The target is a DUF2267 domain-containing protein from Hyphomicrobiales.

Target sequence: MDELVDRLVTTVGISREQAELALSNMLGFLKQAGPPDKVAELVERLPGAESVQTPRGGMGGMIGAMAAYNSLTSAGLDMGQIQGVARELIAYAKLHAGDELVNDVVASVPGLNQFA

Starting nanobody, numbered sequentially along the chain: QVQLVESGGGLVQSGDSLRLSCTASGRAISDLIMGWYRQAPGKRRELVADIYWNGNTGYADSVKGRFTISRDNTKDTVYLQMNSLKPEDTAVYYCNAFEVAGLRPYWGKGTQVTVSS

Here is the predicted structure of the unmutated complex.
Amino acid sequence: MDELVDRLVTTVGISREQAELALSNMLGFLKQAGPPDKVAELVERLPGAESVQTPRGGMGGMIGAMAAYNSLTSAGLDMGQIQGVARELIAYAKLHAGDELVNDVVASVPGLNQFA
Amino acid sequence: QVQLVESGGGLVQSGDSLRLSCTASGRAISDLIMGWYRQAPGKRRELVADIYWNGNTGYADSVKGRFTISRDNTKDTVYLQMNSLKPEDTAVYYCNAFEVAGLRPYWGKGTQVTVSS
Repeated sequence: MDELVDRLVTTVGISREQAELALSNMLGFLKQAGPPDKVAELVERLPGAESVQTPRGGMGGMIGAMAAYNSLTSAGLDMGQIQGVARELIAYAKLHAGDELVNDVVASVPGLNQFA
Repeated sequence: QVQLVESGGGLVQSGDSLRLSCTASGRAISDLIMGWYRQAPGKRRELVADIYWNGNTGYADSVKGRFTISRDNTKDTVYLQMNSLKPEDTAVYYCNAFEVAGLRPYWGKGTQVTVSS
């Protein structure tokens, strides 16, 4: 995950803190939105993804895509930067977990294919 | 282009139940994350419950075990069943829809729920 964070800083043009927040929220979103077995397999295949803390429930924590969006915009990311992180995460996932698993997860989440 | 209209709010006594409904128009909700938020006077709007297209749900700690969110995609409607209501549940309740494809939230105008002791 440090490799991906470094790439996000360079390619998307966001701070390291913003990149870490975005990855935490997007992994949390996938755990909610995607099929649990395939998302678990995906996280297992991604270097360091198991150690990423994904907040749930309560005030100020991420609980889904709406909460993730609000968290990222409050931290200063614009829509293009959020989309850039999503594209880079999917590309990184394909590199480390393979196209087939990632395509299955993408197909299970409405709207996610636009970032593949 | 999605309009959300809430109904079912009102004044009830502590311990009572209410069921809120939110009907969407303009598009189907089958691809949307639907949710309920609430805002009490002087407080920030907070998430109460949400429900994903795959049926997964989330609840705020303060409402777990008392509130149940559900959806009926054939009627483009989401429900919030609120049981064992407390004065602390008094708020304006807002329906929310989130479209992942466009990163776009939609909000209803809200419905008042008042719980007296």

All structures and binding outcomes here are computational predictions, and none has been measured.

## Step 1: CDR2

Q: The binder's Y52 lies against target F29, Q32 and A33 and hydrogen-bonds to the I63 and A65 backbone, while its N54 bonds to the Q32 and A33 backbone. What does Y52F+N54Y do?

A: The pair is predicted to be neutral and is not kept. F52 retains the packing without the hydrogen bonds, and Y54 shifts to target S108, which may offset the losses.

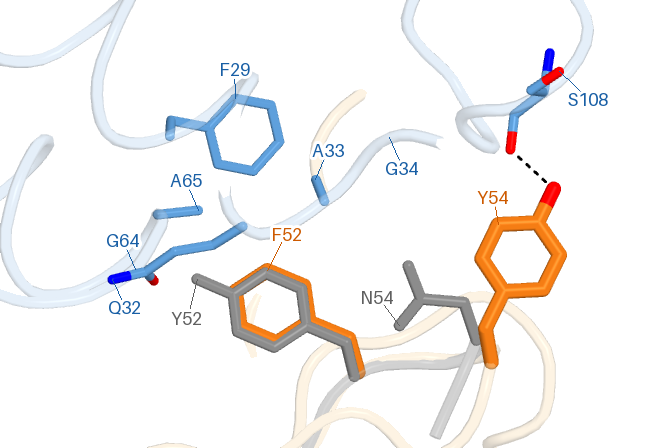
Y52F+N54Y near target F29, Q32, A33 and S108, with old side chains gray, new ones orange and target residues blue. These views use one predicted model apiece and draw its polar contacts as dashes; the text follows the consensus of the predictions, so the two can differ.

## Step 2: CDR3

Q: Binder V100 touches target F29. What comes of V100L?

A: Affinity is expected to stay about the same, so valine remains. Leucine also reaches target G111 and L112 and makes a backbone hydrogen bond to Q114. The added contacts bring no clear predicted gain.

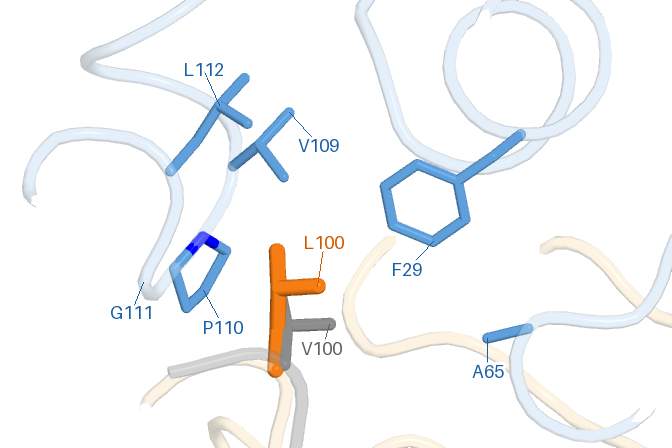
V100L beside target F29, G111 and L112.

## Step 3: CDR3

Q: Binder F98 rests on target A65, M66 and Y69, and binder V100 on F29. How does F98K+V100K fare?

A: It is expected to be a much weaker binder and is dropped. No reliable binding arrangement emerges, probably because charged lysines suit this nonpolar surface poorly.

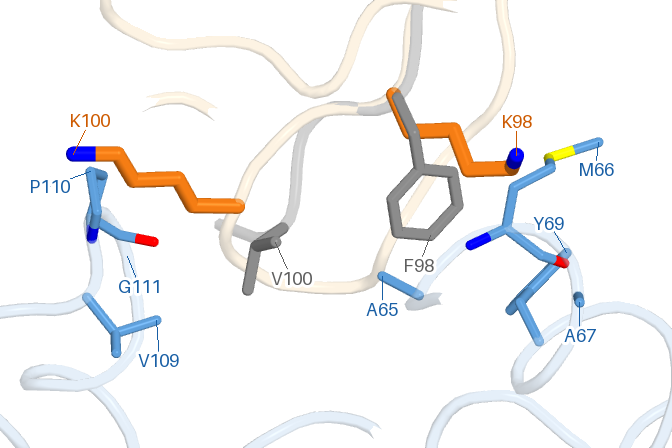
F98K+V100K laid onto the earlier design's pose, near target A65, M66 and Y69.

## Step 4: CDR1 and CDR3

Q: Binder A28 has no consistent target contact, and V100 meets target F29. What about A28S+V100L?

A: No real change in affinity is predicted, and the starting design stays. S28 also makes no lasting contact, while L100 repeats its contacts from step 2.

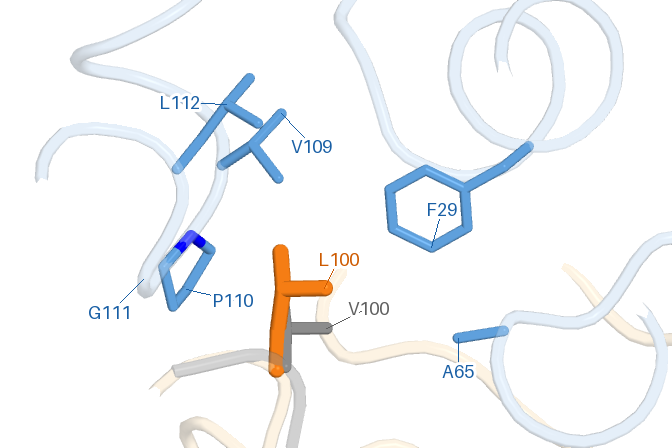
V100L with target F29, G111 and L112.

## Step 5: CDR3

Q: The backbone of binder A101 hydrogen-bonds to target Q114. What is the effect of A101G?

A: The mutation is predicted to be neutral and is left out. Glycine only grazes target G111, Q114 and F115, suggesting that neither the methyl group nor that bond is essential.

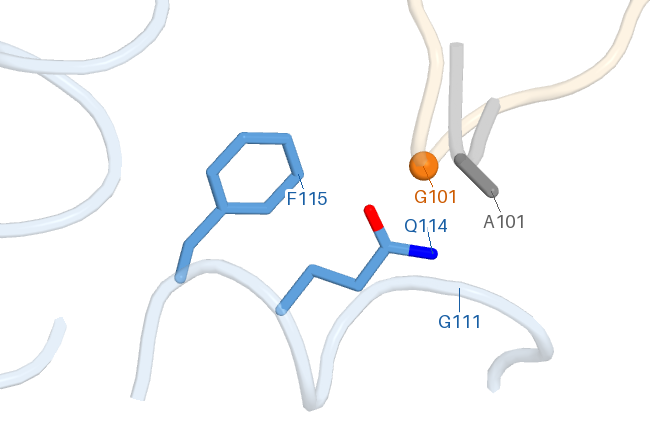
A101G near target G111, Q114 and F115.

## Step 6: CDR2

Q: Binder W53 sits against target A33, V109 and P110 and hydrogen-bonds to the A33 backbone. What does W53H do?

A: It is expected to enhance affinity, giving a new best design so far. Histidine preserves those contacts and adds a bond to the target's S108 backbone, while binder I33 picks up target F29. The smaller, more polar ring may fit better among these backbone groups.

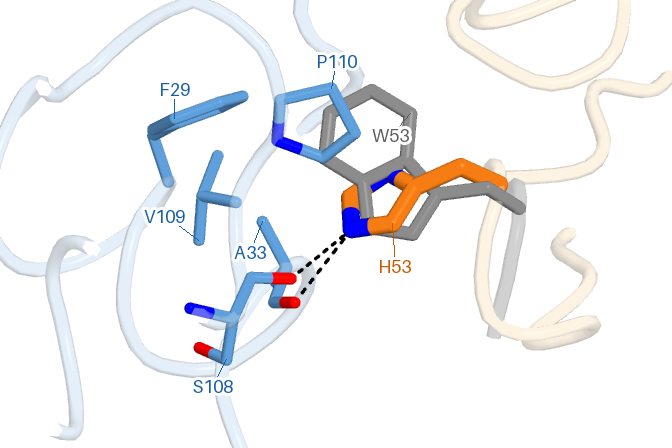
W53H among target A33, S108, V109 and P110.

## Step 7: CDR2

Q: Binder Y52 contacts target F29, Q32, A33 and the A65 backbone, while binder Y59 brushes target G58 and M59. How does Y52R+Y59F turn out?

A: The pair is predicted to be strongly deleterious and is discarded. The model cannot place the binder confidently. A charge at the closely packed position 52 is a plausible cause, though Y59F is not tested separately.

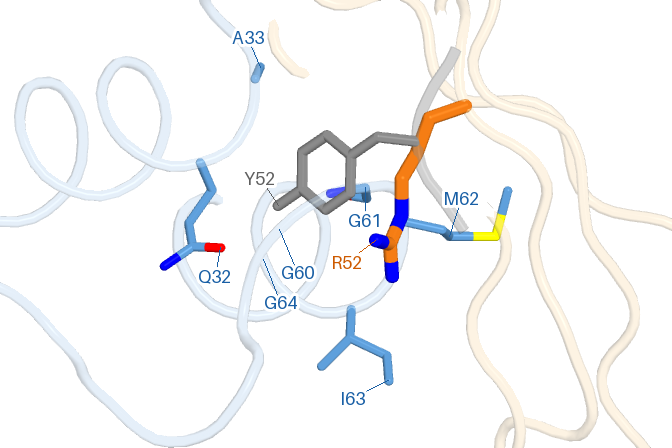
Y52R near target Q32, A33, I63 and G64.

## Step 8: CDR2

Q: Binder H53 bonds to the target's A33 and S108 backbone and touches A33, V109 and P110. What happens with H53K?

A: Lysine is expected to reduce affinity, so histidine stays. K53 retains only the P110 contact. A flexible, charged chain probably cannot fill this site as the histidine and tryptophan rings do.

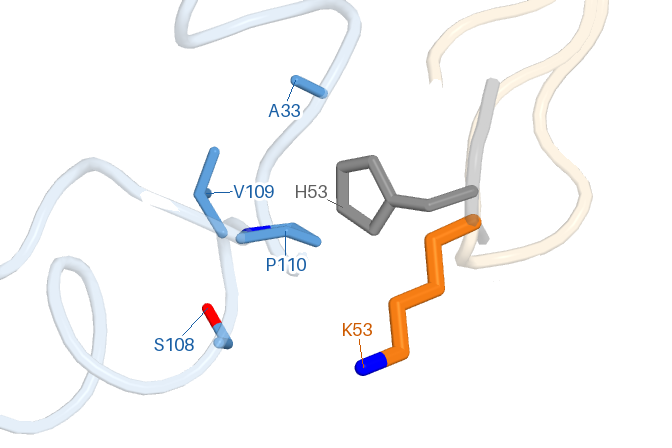
H53K with target A33, S108, V109 and P110.

## Step 9: CDR1 and CDR3

Q: Binder I33 touches target F29 and A65, and binder V100 touches F29. What does I33F+V100L bring?

A: This is expected to be a stronger binder and becomes the best design so far. F33 keeps the same partners, while L100 extends to target G111, L112 and F115. Larger hydrophobic side chains may fill the space around F29 more fully. V100L was neutral earlier, which hints at a role for F33, but I33F is never tested alone.

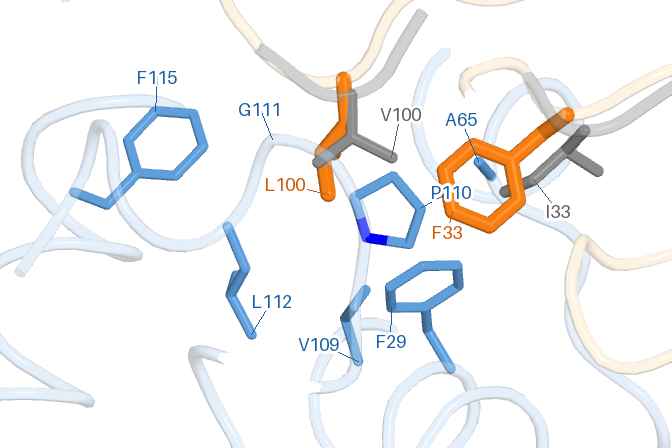
I33F+V100L around target F29, A65, L112 and F115.

## Step 10: CDR1 and CDR3

Q: Binder S30 skims target P110, and binder N96 lies against target M66. What follows from S30W+N96M?

A: The pair is expected to hurt badly and is not kept. W30 finds no steady partner. M96 still meets M66, but binder Y37 loses it, and binder A101 and L103 lose target Q114 and F115, respectively. The added bulk may unsettle the neighbouring residues.

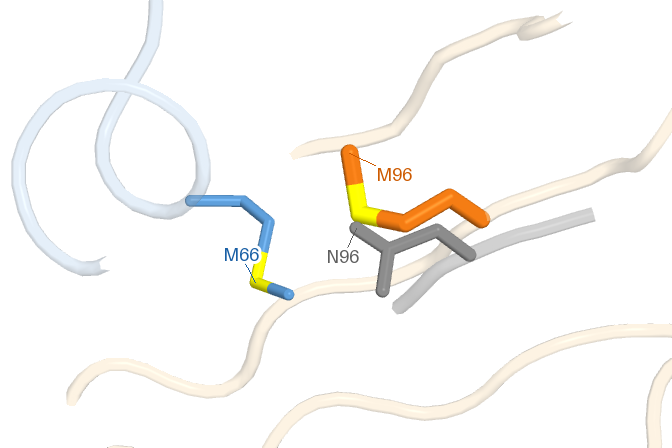
N96M beside target M66.

## Step 11: CDR1 and CDR3

Q: Binder F33 contacts target F29 and A65, and binder F98 covers A65, M66 and Y69. What does F33I+F98N do?

A: A steep drop in affinity is predicted, and both phenylalanines stay. No trustworthy pose is found. Since earlier designs tolerate I33, the likelier cause is a small, polar asparagine replacing the ring at 98.

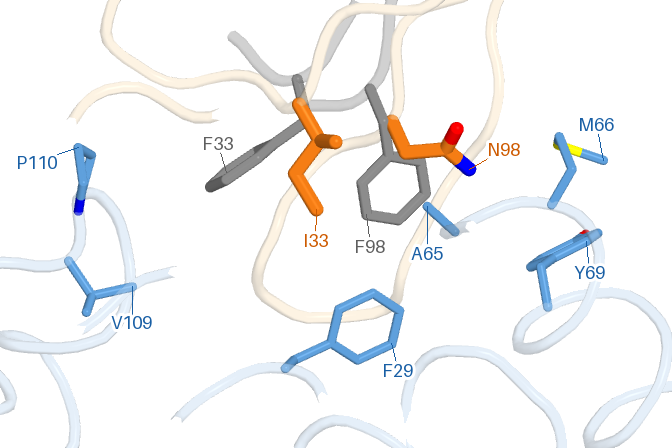
F33I+F98N near target F29, A65, M66 and Y69.

## Step 12: CDR3

Q: Binder P105 leans on target M66. How does P105A fare?

A: It is expected neither to help nor to hurt, and proline remains. Alanine still touches M66, although binder L103 loses target F115. A small nonpolar side chain seems sufficient here.

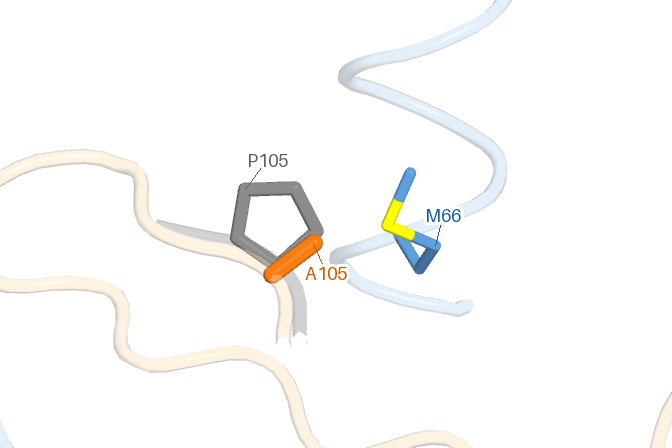
P105A beside target M66.

## Step 13: CDR1 and CDR2

Q: Binder D31 grazes target P110. Binder Y52 touches target F29, Q32, A33 and G64 and bonds to the I63 and G64 backbone. What comes of D31E+Y52I?

A: The pair is predicted to be beneficial and is carried forward as the best design so far. E31 remains peripheral, I52 touches only Q32 and A33, and binder Y37 gains a hydrogen bond to target N70. The smaller residue may let the binder settle differently, but the contacts do not clearly explain the gain, and neither mutation is isolated.

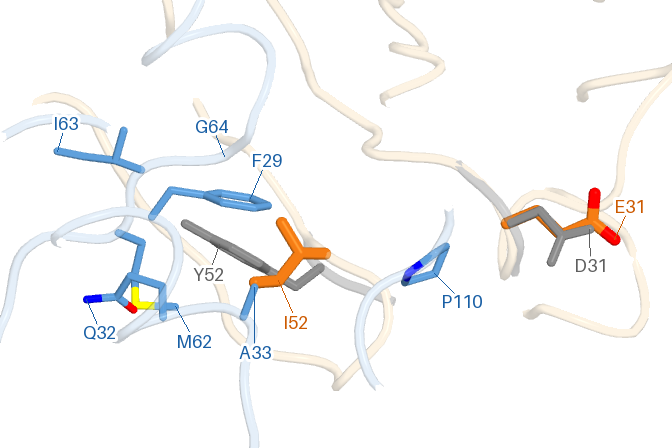
D31E+Y52I with target Q32, A33, G64 and P110.

## Step 14: CDR1 and CDR2

Q: Binder F33 rests on target F29 and A65, while binder G58 lightly touches target M62. What about F33D+G58Y?

A: It is expected to be a far weaker binder and is set aside. D33 bonds to the A65 backbone but leaves F29, and Y58 meets target G61 and M62. Binder Y37 and D50 lose their bonds to target N70 and G64, respectively. Burying an acid at a hydrophobic site may outweigh the new contacts.

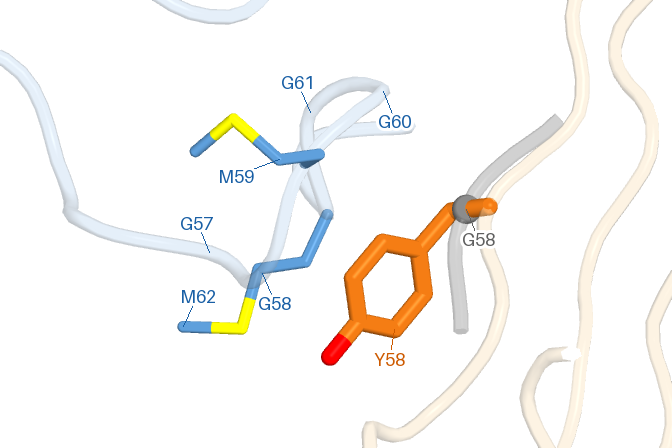
G58Y near target G61 and M62.

## Step 15: CDR2 and CDR3

Q: Binder D50 hydrogen-bonds to the target's G64 backbone, and binder F98 sits on A65, M66 and Y69. What does D50H+F98W do?

A: The pair is expected to reduce affinity sharply and is dropped. H50 trades its bond for contact with target M59 and I63. W98 keeps the same partners, but binder L100 loses target F29 and F115. Either larger side chain could be disturbing the fit.

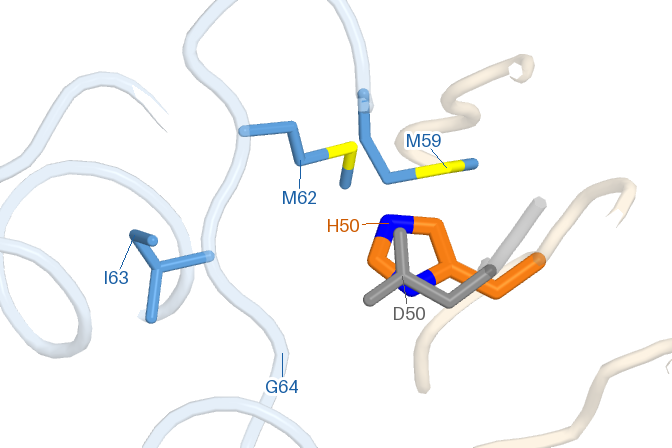
D50H near target M59, I63 and G64.

## Step 16: CDR3

Q: Binder G102 brushes target M79, and binder L103 nestles among target Y69, M79, I82, Q83 and F115. What is the effect of G102Y+L103V?

A: Predicted affinity hardly moves, so neither mutation is kept. Y102 only skims Q83, and V103 holds all of leucine's partners. The site appears to accept either branched hydrophobic residue.

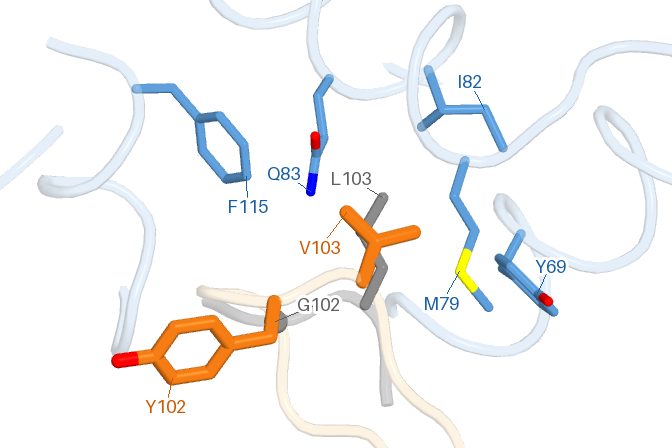
G102Y+L103V among target Y69, M79, I82, Q83 and F115.

## Step 17: CDR1 and CDR3

Q: Binder F33 meets target F29 and A65, and binder F98 meets A65, M66 and Y69. How does F33M+F98M turn out?

A: The pair is predicted to be highly deleterious and is discarded. M98 keeps its partners, but M33 loses A65, and binder L100 and A101 lose target F115 and G111, respectively. Flexible methionines may brace the interface less well than rings do.

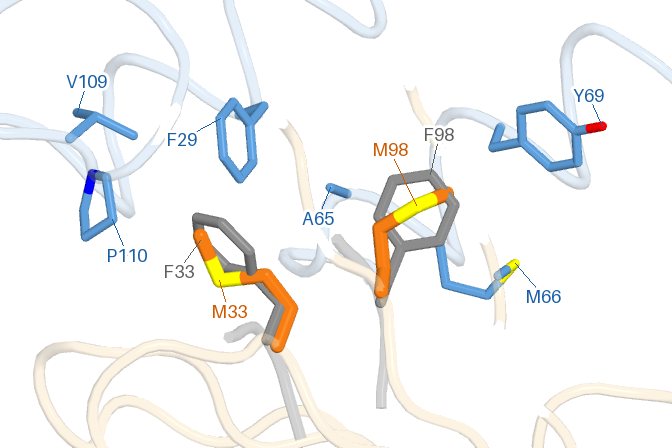
F33M+F98M near target F29, A65, M66 and Y69.

## What the target wants

The best design overall carries D31E+I33F+Y52I+W53H+V100L and is expected to be a much stronger binder than the starting nanobody.

Final sequence: QVQLVESGGGLVQSGDSLRLSCTASGRAISELFMGWYRQAPGKRRELVADIIHNGNTGYADSVKGRFTISRDNTKDTVYLQMNSLKPEDTAVYYCNAFELAGLRPYWGKGTQVTVSS

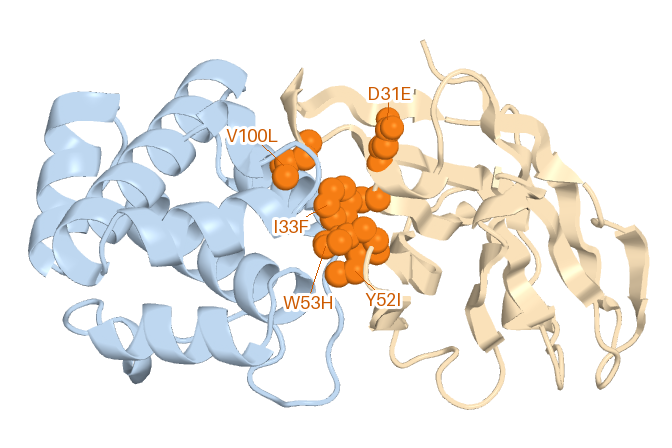
The final complex, with the target pale blue, the binder pale orange and side chains that differ from the start as orange spheres.

The predictions favor a hydrophobic core: binder F33 and L100 around target F29, binder F98 over target A65, M66 and Y69, and leucine or valine at binder position 103 against target Y69, M79, I82 and F115. Every variant replacing F98 is predicted to bind far more weakly, although each carries a second mutation.

Around this core, they favor histidine at binder position 53, bonding to the target's A33 and S108 backbone, and an uncharged residue such as isoleucine at 52. The final model also has hydrogen bonds from binder D50 to target G64, binder N54 and N56 to target Q32, and binder Y37 to target N70. Binder positions 28, 101, 102 and 105 appear tolerant of the mutations tried.

The predictions argue against lysine at binder position 53 and, from paired mutations only, against charge at 33, 52, 98 or 100 and the added bulk of S30W+N96M or D50H+F98W.